# Single and paired side-chain changes in a minibinder against RadC

The target is the DNA repair protein RadC from Bacillota, shown here as the modelled sequence, which may be one domain of the protein. The binder is an 85-residue minibinder.

Target sequence: MSKKNPYKLDQVAIRMVKERPLISDEPVNSPEKVVKLVHELLKDYDREVFAVINFQTNLQPINMNIVSVGALNASMVHPREMLKSIVLSNAAAVMMVHNHPSGQVQPSAEDISVTAKMSQLMKLMEVSLLDHIILGPGEQYYSFHESDIKALNGEIPVKKDRGWER

Starting binder sequence: SPDRLTEEQVRELVEEGAEILQKLGADVLIERRLPGGHRVLLGIDEKKNRITAVLFERKPDSDDPNDYDISVYFLDLDTGKLTKQ

Modelled complex:
Amino acid sequence: MSKKNPYKLDQVAIRMVKERPLISDEPVNSPEKVVKLVHELLKDYDREVFAVINFQTNLQPINMNIVSVGALNASMVHPREMLKSIVLSNAAAVMMVHNHPSGQVQPSAEDISVTAKMSQLMKLMEVSLLDHIILGPGEQYYSFHESDIKALNGEIPVKKDRGWER
Amino acid sequence: SPDRLTEEQVRELVEEGAEILQKLGADVLIERRLPGGHRVLLGIDEKKNRITAVLFERKPDSDDPNDYDISVYFLDLDTGKLTKQ
């Protein structure tokens, strides 16, 4: 900053603000129980919700951060926005969760790509990516851990369609 | 303006952010927008006494505004050592 210039530029910081908590009739003390709670809350929601769930070293949950709600391309959530709660929570492990209002739980190409990219980034940060889960109606879900372990481990699909991606 | 940050420029950004974060604490994240559309996120892990810096560098040949090269750095506050992961 120049001492000869009297103008200023504000510096700002980003903080997490607690929202109303998610309420459960049972303990929410493991990744499986957190997913069950989130599934019940999101299964019939009419918009895409993309969330990051942050965990401690012992896999106790810390919080859930809703990163995106709505819009046609909500599944294209950028890692930059997902990182904010991960860094602020000093998470040891994370899980990505989102719903498809259509009811189809199969991942899009963008879902696969973001999963692989987040896996690579989490490794650089010394954070475990536990899973990426897509939630549908009823008990329908897709788990990358169960069905596409390569993407969850950071293998990015080969895409040769630059002309089609704009 | 230069397309990529040098290691000296990264060190300066991280050290400057570290001074701010040591005063403000672990519940604060700093985001800085840099010339050329680059961005950096900075946070402090007080238990590890360490700064995490995540650098997003725009690719100069890309038309996609979300197409970044991502780098992660740790600054060890005990030693002053900056490590690119």

Every structure and every outcome below is computed, with effects on binding predicted from modelled interfaces; none is measured.

## The site

The target surface combines a greasy helical patch (L83, V87, L88, L121, L124, M125) with basic residues (R80, K84, and R15 in a loop) and the polar loop residues H78 and N90. E126 adds a negative charge at one edge.

In the starting model, binder L29 sits in a loop, packs against target I14, K84, V87 and L88, and pairs backbone to backbone with I14. Binder V28 lies beside A13 and R15. On the strands, L41, V54, F56, I70, V72 and F74 cover the helices, while N66 and Y68 meet H78, and Q85 meets L124. Binder E31 forms a salt bridge with K84 but has E81 nearby, R50 forms one with E126, R39 lies against the like-charged R80, and D45 touches N90.

Each variant changes the running best, which is the starting design at first.

## E to K at position 31, D to E at position 45

With E to K at position 31 and D to E at position 45, the association of this binder with the target is predicted to deteriorate greatly. The running best stays as it is. In the starting model, E31 pairs with target K84 and D45 touches N90; the variant has no reliably placed interface to compare. A likely contributor is that K31 puts a positive charge where the target is already basic, though the part played by E45 cannot be separated.

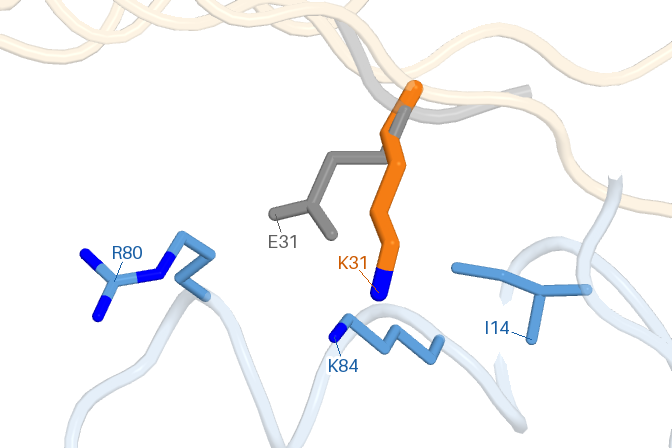
E to K at position 31, laid onto the earlier design's pose, with the old side chain in gray, the new one in orange and target residues I14, R80 and K84 in blue. Each close-up shows one of several predicted models, with close polar atoms joined by dashes; the text follows the consensus of the predictions, so the two can differ.

## L to M at position 41, V to I at position 54

The interaction made by the variant with L to M at position 41 and V to I at position 54 is predicted to gain strength over the running best. Both changes are carried forward. L41 packs on target L83 and K84; M41 keeps both and also reaches R80. I54 stays on L83 and M125, as V54 does. The salt bridge from E31 to K84 drops out of this model, yet the outcome is still favorable, perhaps because the larger side chains fill the greasy surface more fully.

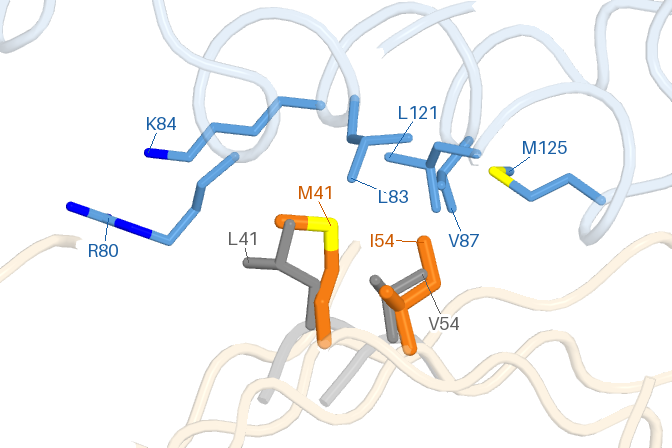
L to M at position 41 and V to I at position 54, near target residues R80, L83, K84, V87, L121 and M125.

## L to Q at position 29

If L to Q at position 29 is made, binding to the target is likely to be far poorer than with the running best, which is kept. L29 packs on I14, K84, V87 and L88 of the target, and its backbone bonds to that of I14. With Q29, the model no longer gives a dependable interface. The probable reason is that a polar amide is a poor match for a largely greasy pocket.

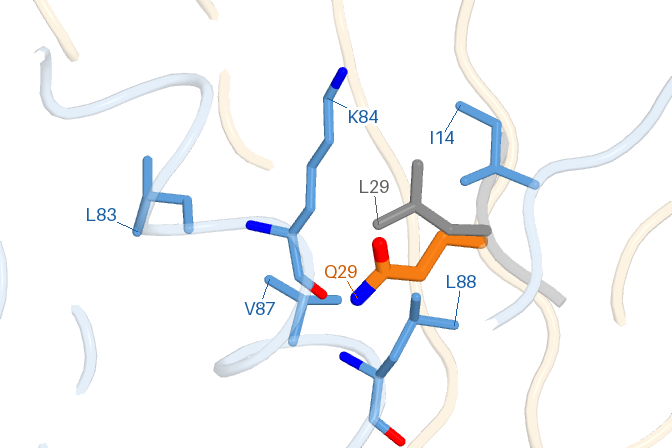
L to Q at position 29, laid onto the earlier design's pose, near target residues I14, L83, K84, V87 and L88.

## E to R at position 31, R to D at position 39

With E to R at position 31 and R to D at position 39, the association of this binder with the target is predicted to deteriorate, and the running best is retained. The changes swap the charges facing target R80. Before, E31 pairs with R80 while R39 crowds it; afterwards, D39 makes the salt bridge and R31 is the like charge nearby. M41 also loses its contact with L83. The swap appears to move the charge conflict rather than remove it.

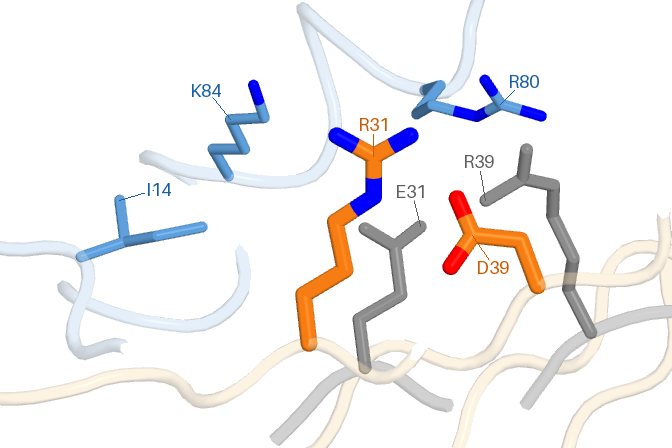
E to R at position 31 and R to D at position 39, near target residues I14, R80 and K84.

## L to S at position 29

The interaction made by the variant with L to S at position 29 is predicted to lose a great deal of strength against the running best, which remains in place. The leucine's contacts with I14, K84, V87 and L88 are again at stake, and again no trustworthy interface is modelled. Serine is both small and polar, so it probably cannot replace the greasy surface that leucine offers.

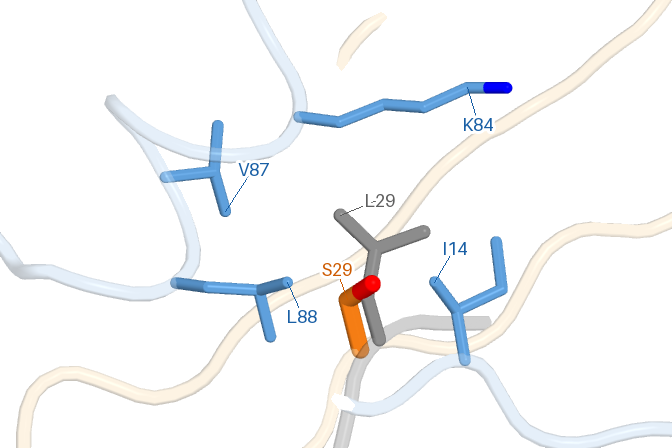
L to S at position 29, near target residues I14, K84, V87 and L88.

## D to E at position 27, F to I at position 56

If D to E at position 27 and F to I at position 56 are made, binding to the target is likely to be far poorer, so neither is kept. In the running best, D27 in a loop forms a salt bridge with target R15, and F56 on a strand packs on R80 and L83. The variant's interface is not confidently modelled. E27 retains the negative charge, so the loss of the aromatic ring at position 56 is a plausible cause, but the pair does not isolate it.

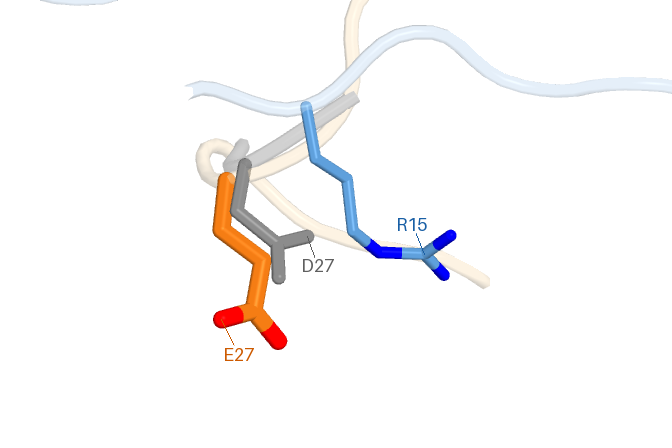
D to E at position 27, near target residue R15.

## D to N at position 45

With D to N at position 45, the association of this binder with the target is predicted to improve, and N45 joins the running best. The residue touches target N90 both before and after. Elsewhere, E31 regains its salt bridge with K84, while D27 loses the one with R15. A neutral amide may simply suit the uncharged N90 better than a carboxylate does.

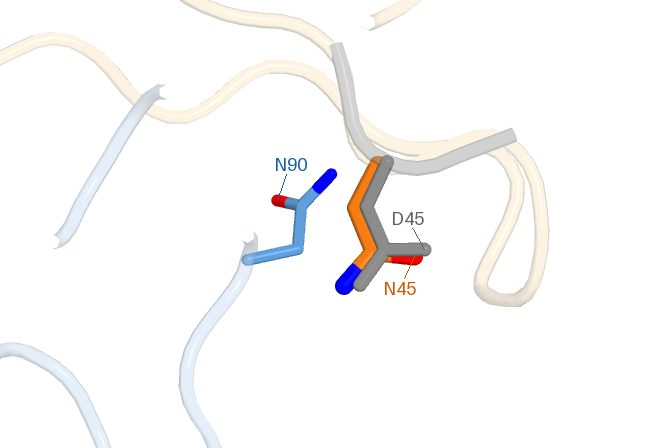
D to N at position 45, near target residue N90.

## I to Y at position 30, I to L at position 44

The interaction made by the variant with I to Y at position 30 and I to L at position 44 is predicted to lose much of its strength against the running best, which stands. I30 has no steady contact with the target, and I44 bonds to N90 through its backbone, not its side chain. No dependable interface is modelled for the variant, and the earlier contacts do not explain so large a loss.

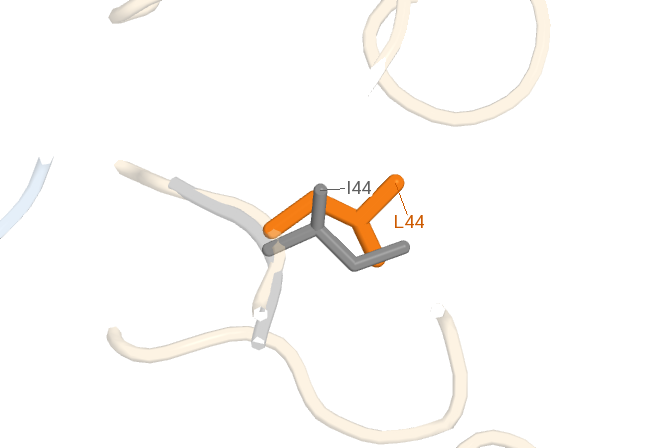
I to L at position 44, with no target residue close enough to be drawn.

## L to V at position 29, N to L at position 66

If L to V at position 29 and N to L at position 66 are made, binding to the target is likely to be far poorer, and the running best is unchanged. L29 fills the contact with I14, K84, V87 and L88, while N66 rests against H78. Neither new contact can be read with confidence. Valine is greasy but smaller than leucine, so it may fill the pocket less well; L66 could also contribute.

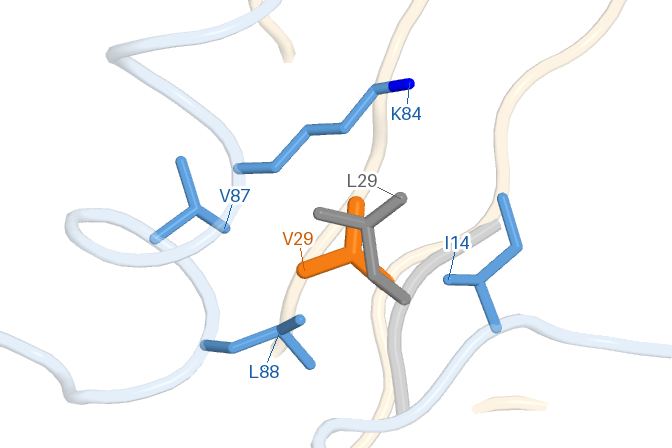
L to V at position 29, laid onto the earlier design's pose, near target residues I14, K84, V87 and L88.

## G to L at position 43, F to Y at position 56

With G to L at position 43 and F to Y at position 56, the association of this binder with the target is predicted to deteriorate greatly; both changes are dropped. G43 only grazes target V87, and F56 packs on R80 and L83. The variant yields no reliable interface. Tyrosine keeps the ring but adds a polar hydroxyl, and leucine is far bulkier than glycine; either could be responsible.

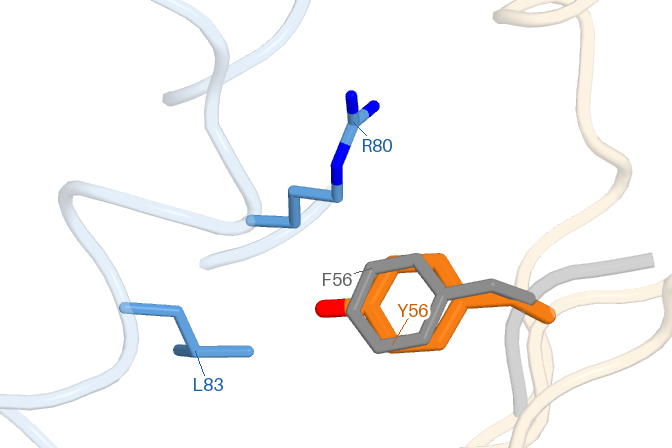
F to Y at position 56, near target residues R80 and L83.

## R to A at position 50

The interaction made by the variant with R to A at position 50 is predicted to lose much of its strength against the running best, so R50 stays. R50 forms a salt bridge with target E126, whereas A50 has no steady contact. K48 takes up E126 and T52 gains contact with M125, but E31 loses K84, M41 loses L83 and the backbone of I44 loses N90. The uncharged alanine cannot pair with E126, and the replacement by K48 does not seem to compensate.

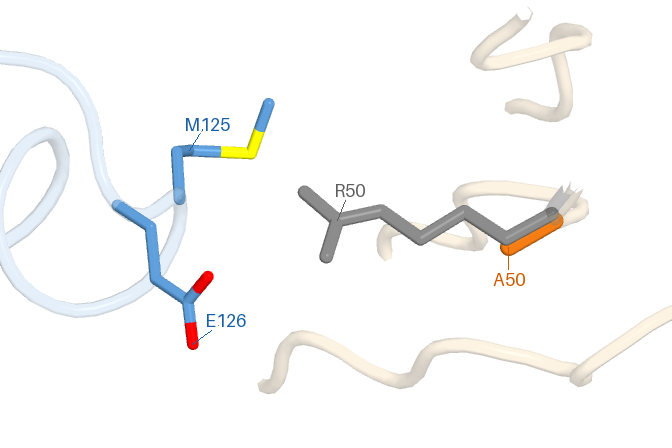
R to A at position 50, near target residues M125 and E126.

## V to I at position 28, N to D at position 45

If V to I at position 28 and N to D at position 45 are made, binding to the target is likely to be far poorer, and the running best is kept. I28 still packs on A13 and R15, as V28 does, and D45 still touches N90, as N45 does. The listed contacts therefore do not account for the drop. The return of the charge at position 45 is consistent with it, but the change at position 28 may matter too.

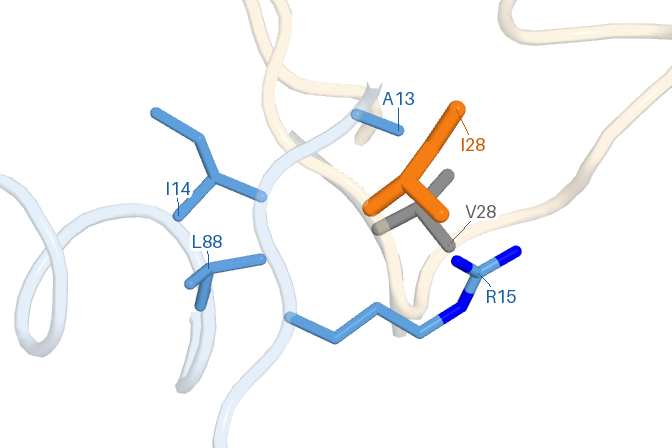
V to I at position 28, near target residues A13, I14, R15 and L88.

## G to D at position 36, R to Q at position 39

With G to D at position 36 and R to Q at position 39, the association of this binder with the target is predicted to improve, and both changes are carried forward. Position 36 has no steady target contact before or after. R39 packs on R80 despite the like charge; Q39 only grazes it. The salt bridge from E31 to R80 is lost, but relief of the repulsion between the arginines may outweigh that.

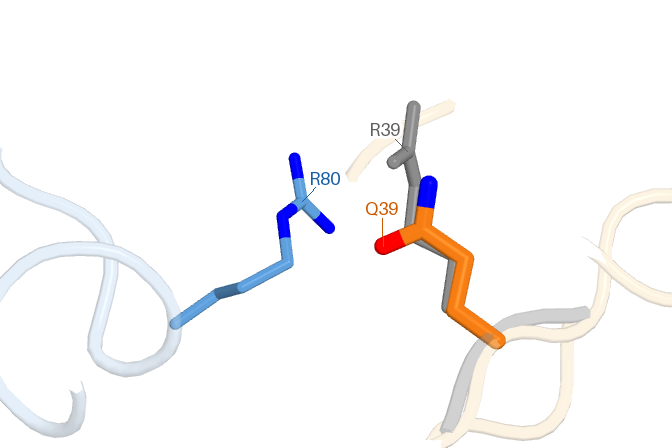
R to Q at position 39, near target residue R80.

## Q to R at position 39, R to K at position 50

The interaction made by the variant with Q to R at position 39 and R to K at position 50 is predicted to lose much of its strength against the running best, which is retained. Q39 sits lightly by R80, and R50 pairs with E126. The new interface is not modelled with confidence. K50 keeps the positive charge, so the like charge restored beside R80 is one possible cause, though the changes are not separated.

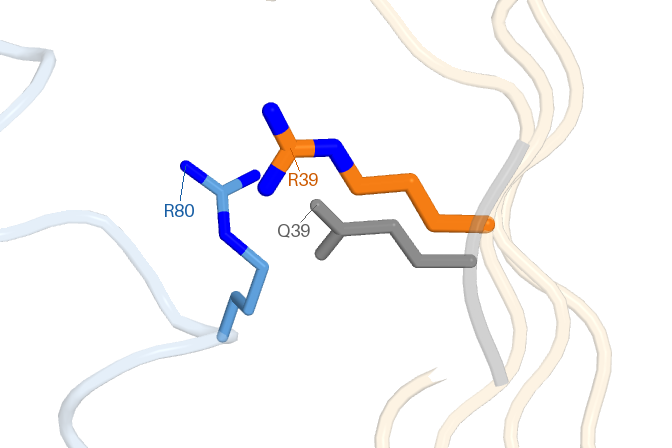
Q to R at position 39, near target residue R80.

## M to A at position 41

If M to A at position 41 is made, binding to the target is likely to be far poorer than with the running best, which keeps M41. The methionine packs on L83 and K84; the alanine makes no steady contact with the target. Its side chain is probably too small to cover this patch.

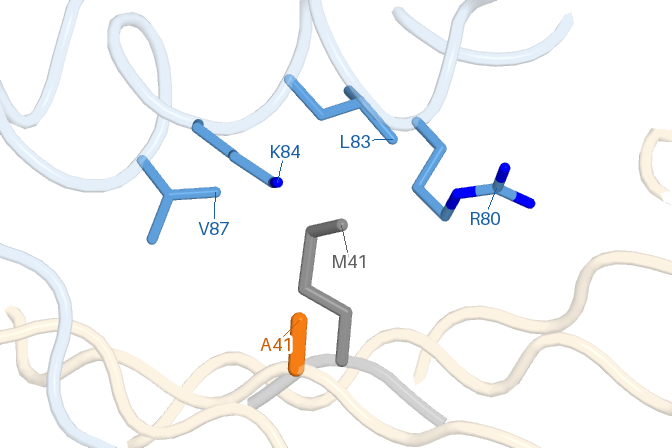
M to A at position 41, near target residues R80, L83, K84 and V87.

## Q to R at position 39, N to D at position 45

With Q to R at position 39 and N to D at position 45, the association of this binder with the target is predicted to deteriorate greatly, and neither change is kept. R39 packs on R80 again, and E31 regains its salt bridge with that residue, while D45 still touches N90. The added contacts do not rescue the variant, perhaps because R39 also brings back the like charge.

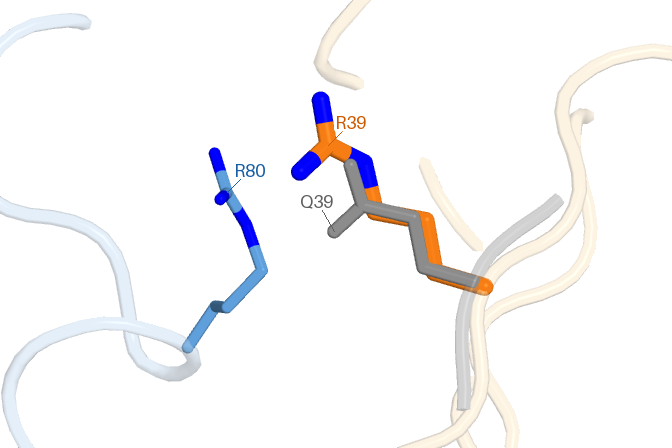
Q to R at position 39, near target residue R80.

## L to D at position 24

The interaction made by the variant with L to D at position 24 is predicted to keep roughly the strength of the running best, and the change is not adopted. L24, on the first helix, barely meets target A13, and D24 has no steady contact. So slight a contact probably contributes little.

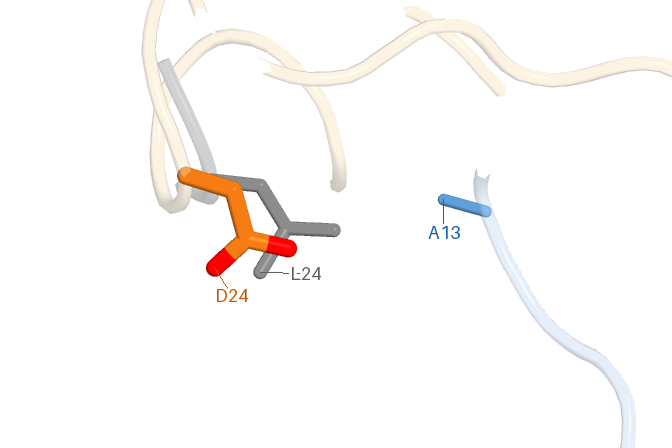
L to D at position 24, near target residue A13.

## The final design

The overall best is the running best with D36, Q39, M41, N45 and I54. It is predicted to bind far better than the starting design, and its modelled interface is confident.

Final binder sequence: SPDRLTEEQVRELVEEGAEILQKLGADVLIERRLPDGHQVMLGINEKKNRITAILFERKPDSDDPNDYDISVYFLDLDTGKLTKQ

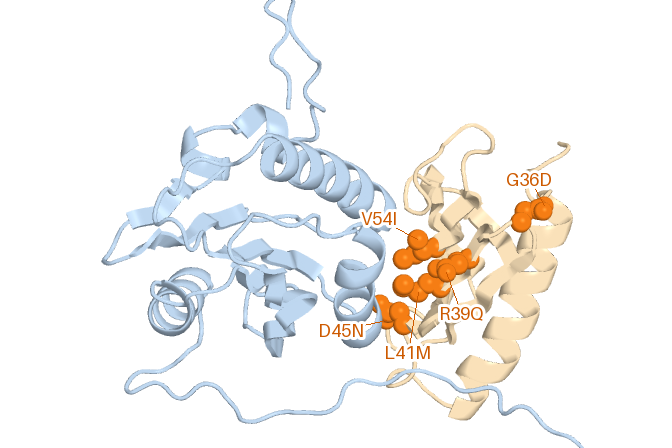
The whole final complex, with the target in pale blue, the binder in pale orange and the side chains that differ from the start as orange spheres.

## What this target wants from a binder

The predictions favor a greasy core with charges placed to match. Position 29 is the most demanding: leucine packs on I14, K84, V87 and L88, and polar Q and S are each predicted to be far worse alone, as is the smaller V alongside N66L. Position 41 needs a long greasy side chain against L83 and K84; methionine serves, and alanine does not. I54 complements it on L83 and M125, though its own benefit is not isolated. F56 is best left alone, since both variants that alter it fare badly, each with a second change.

Around the core, the predictions favor R50 facing E126, and a negative charge at position 31 near K84, although the changes there were always paired with others. Beside R80, position 39 appears to favor neutral glutamine over arginine, and beside N90, position 45 favors asparagine over aspartate. What to avoid is polarity or lost bulk in the greasy patch, and positive charge crowding R80. A contact alone is no guarantee: some variants keep or gain contacts and are still predicted to bind much less well.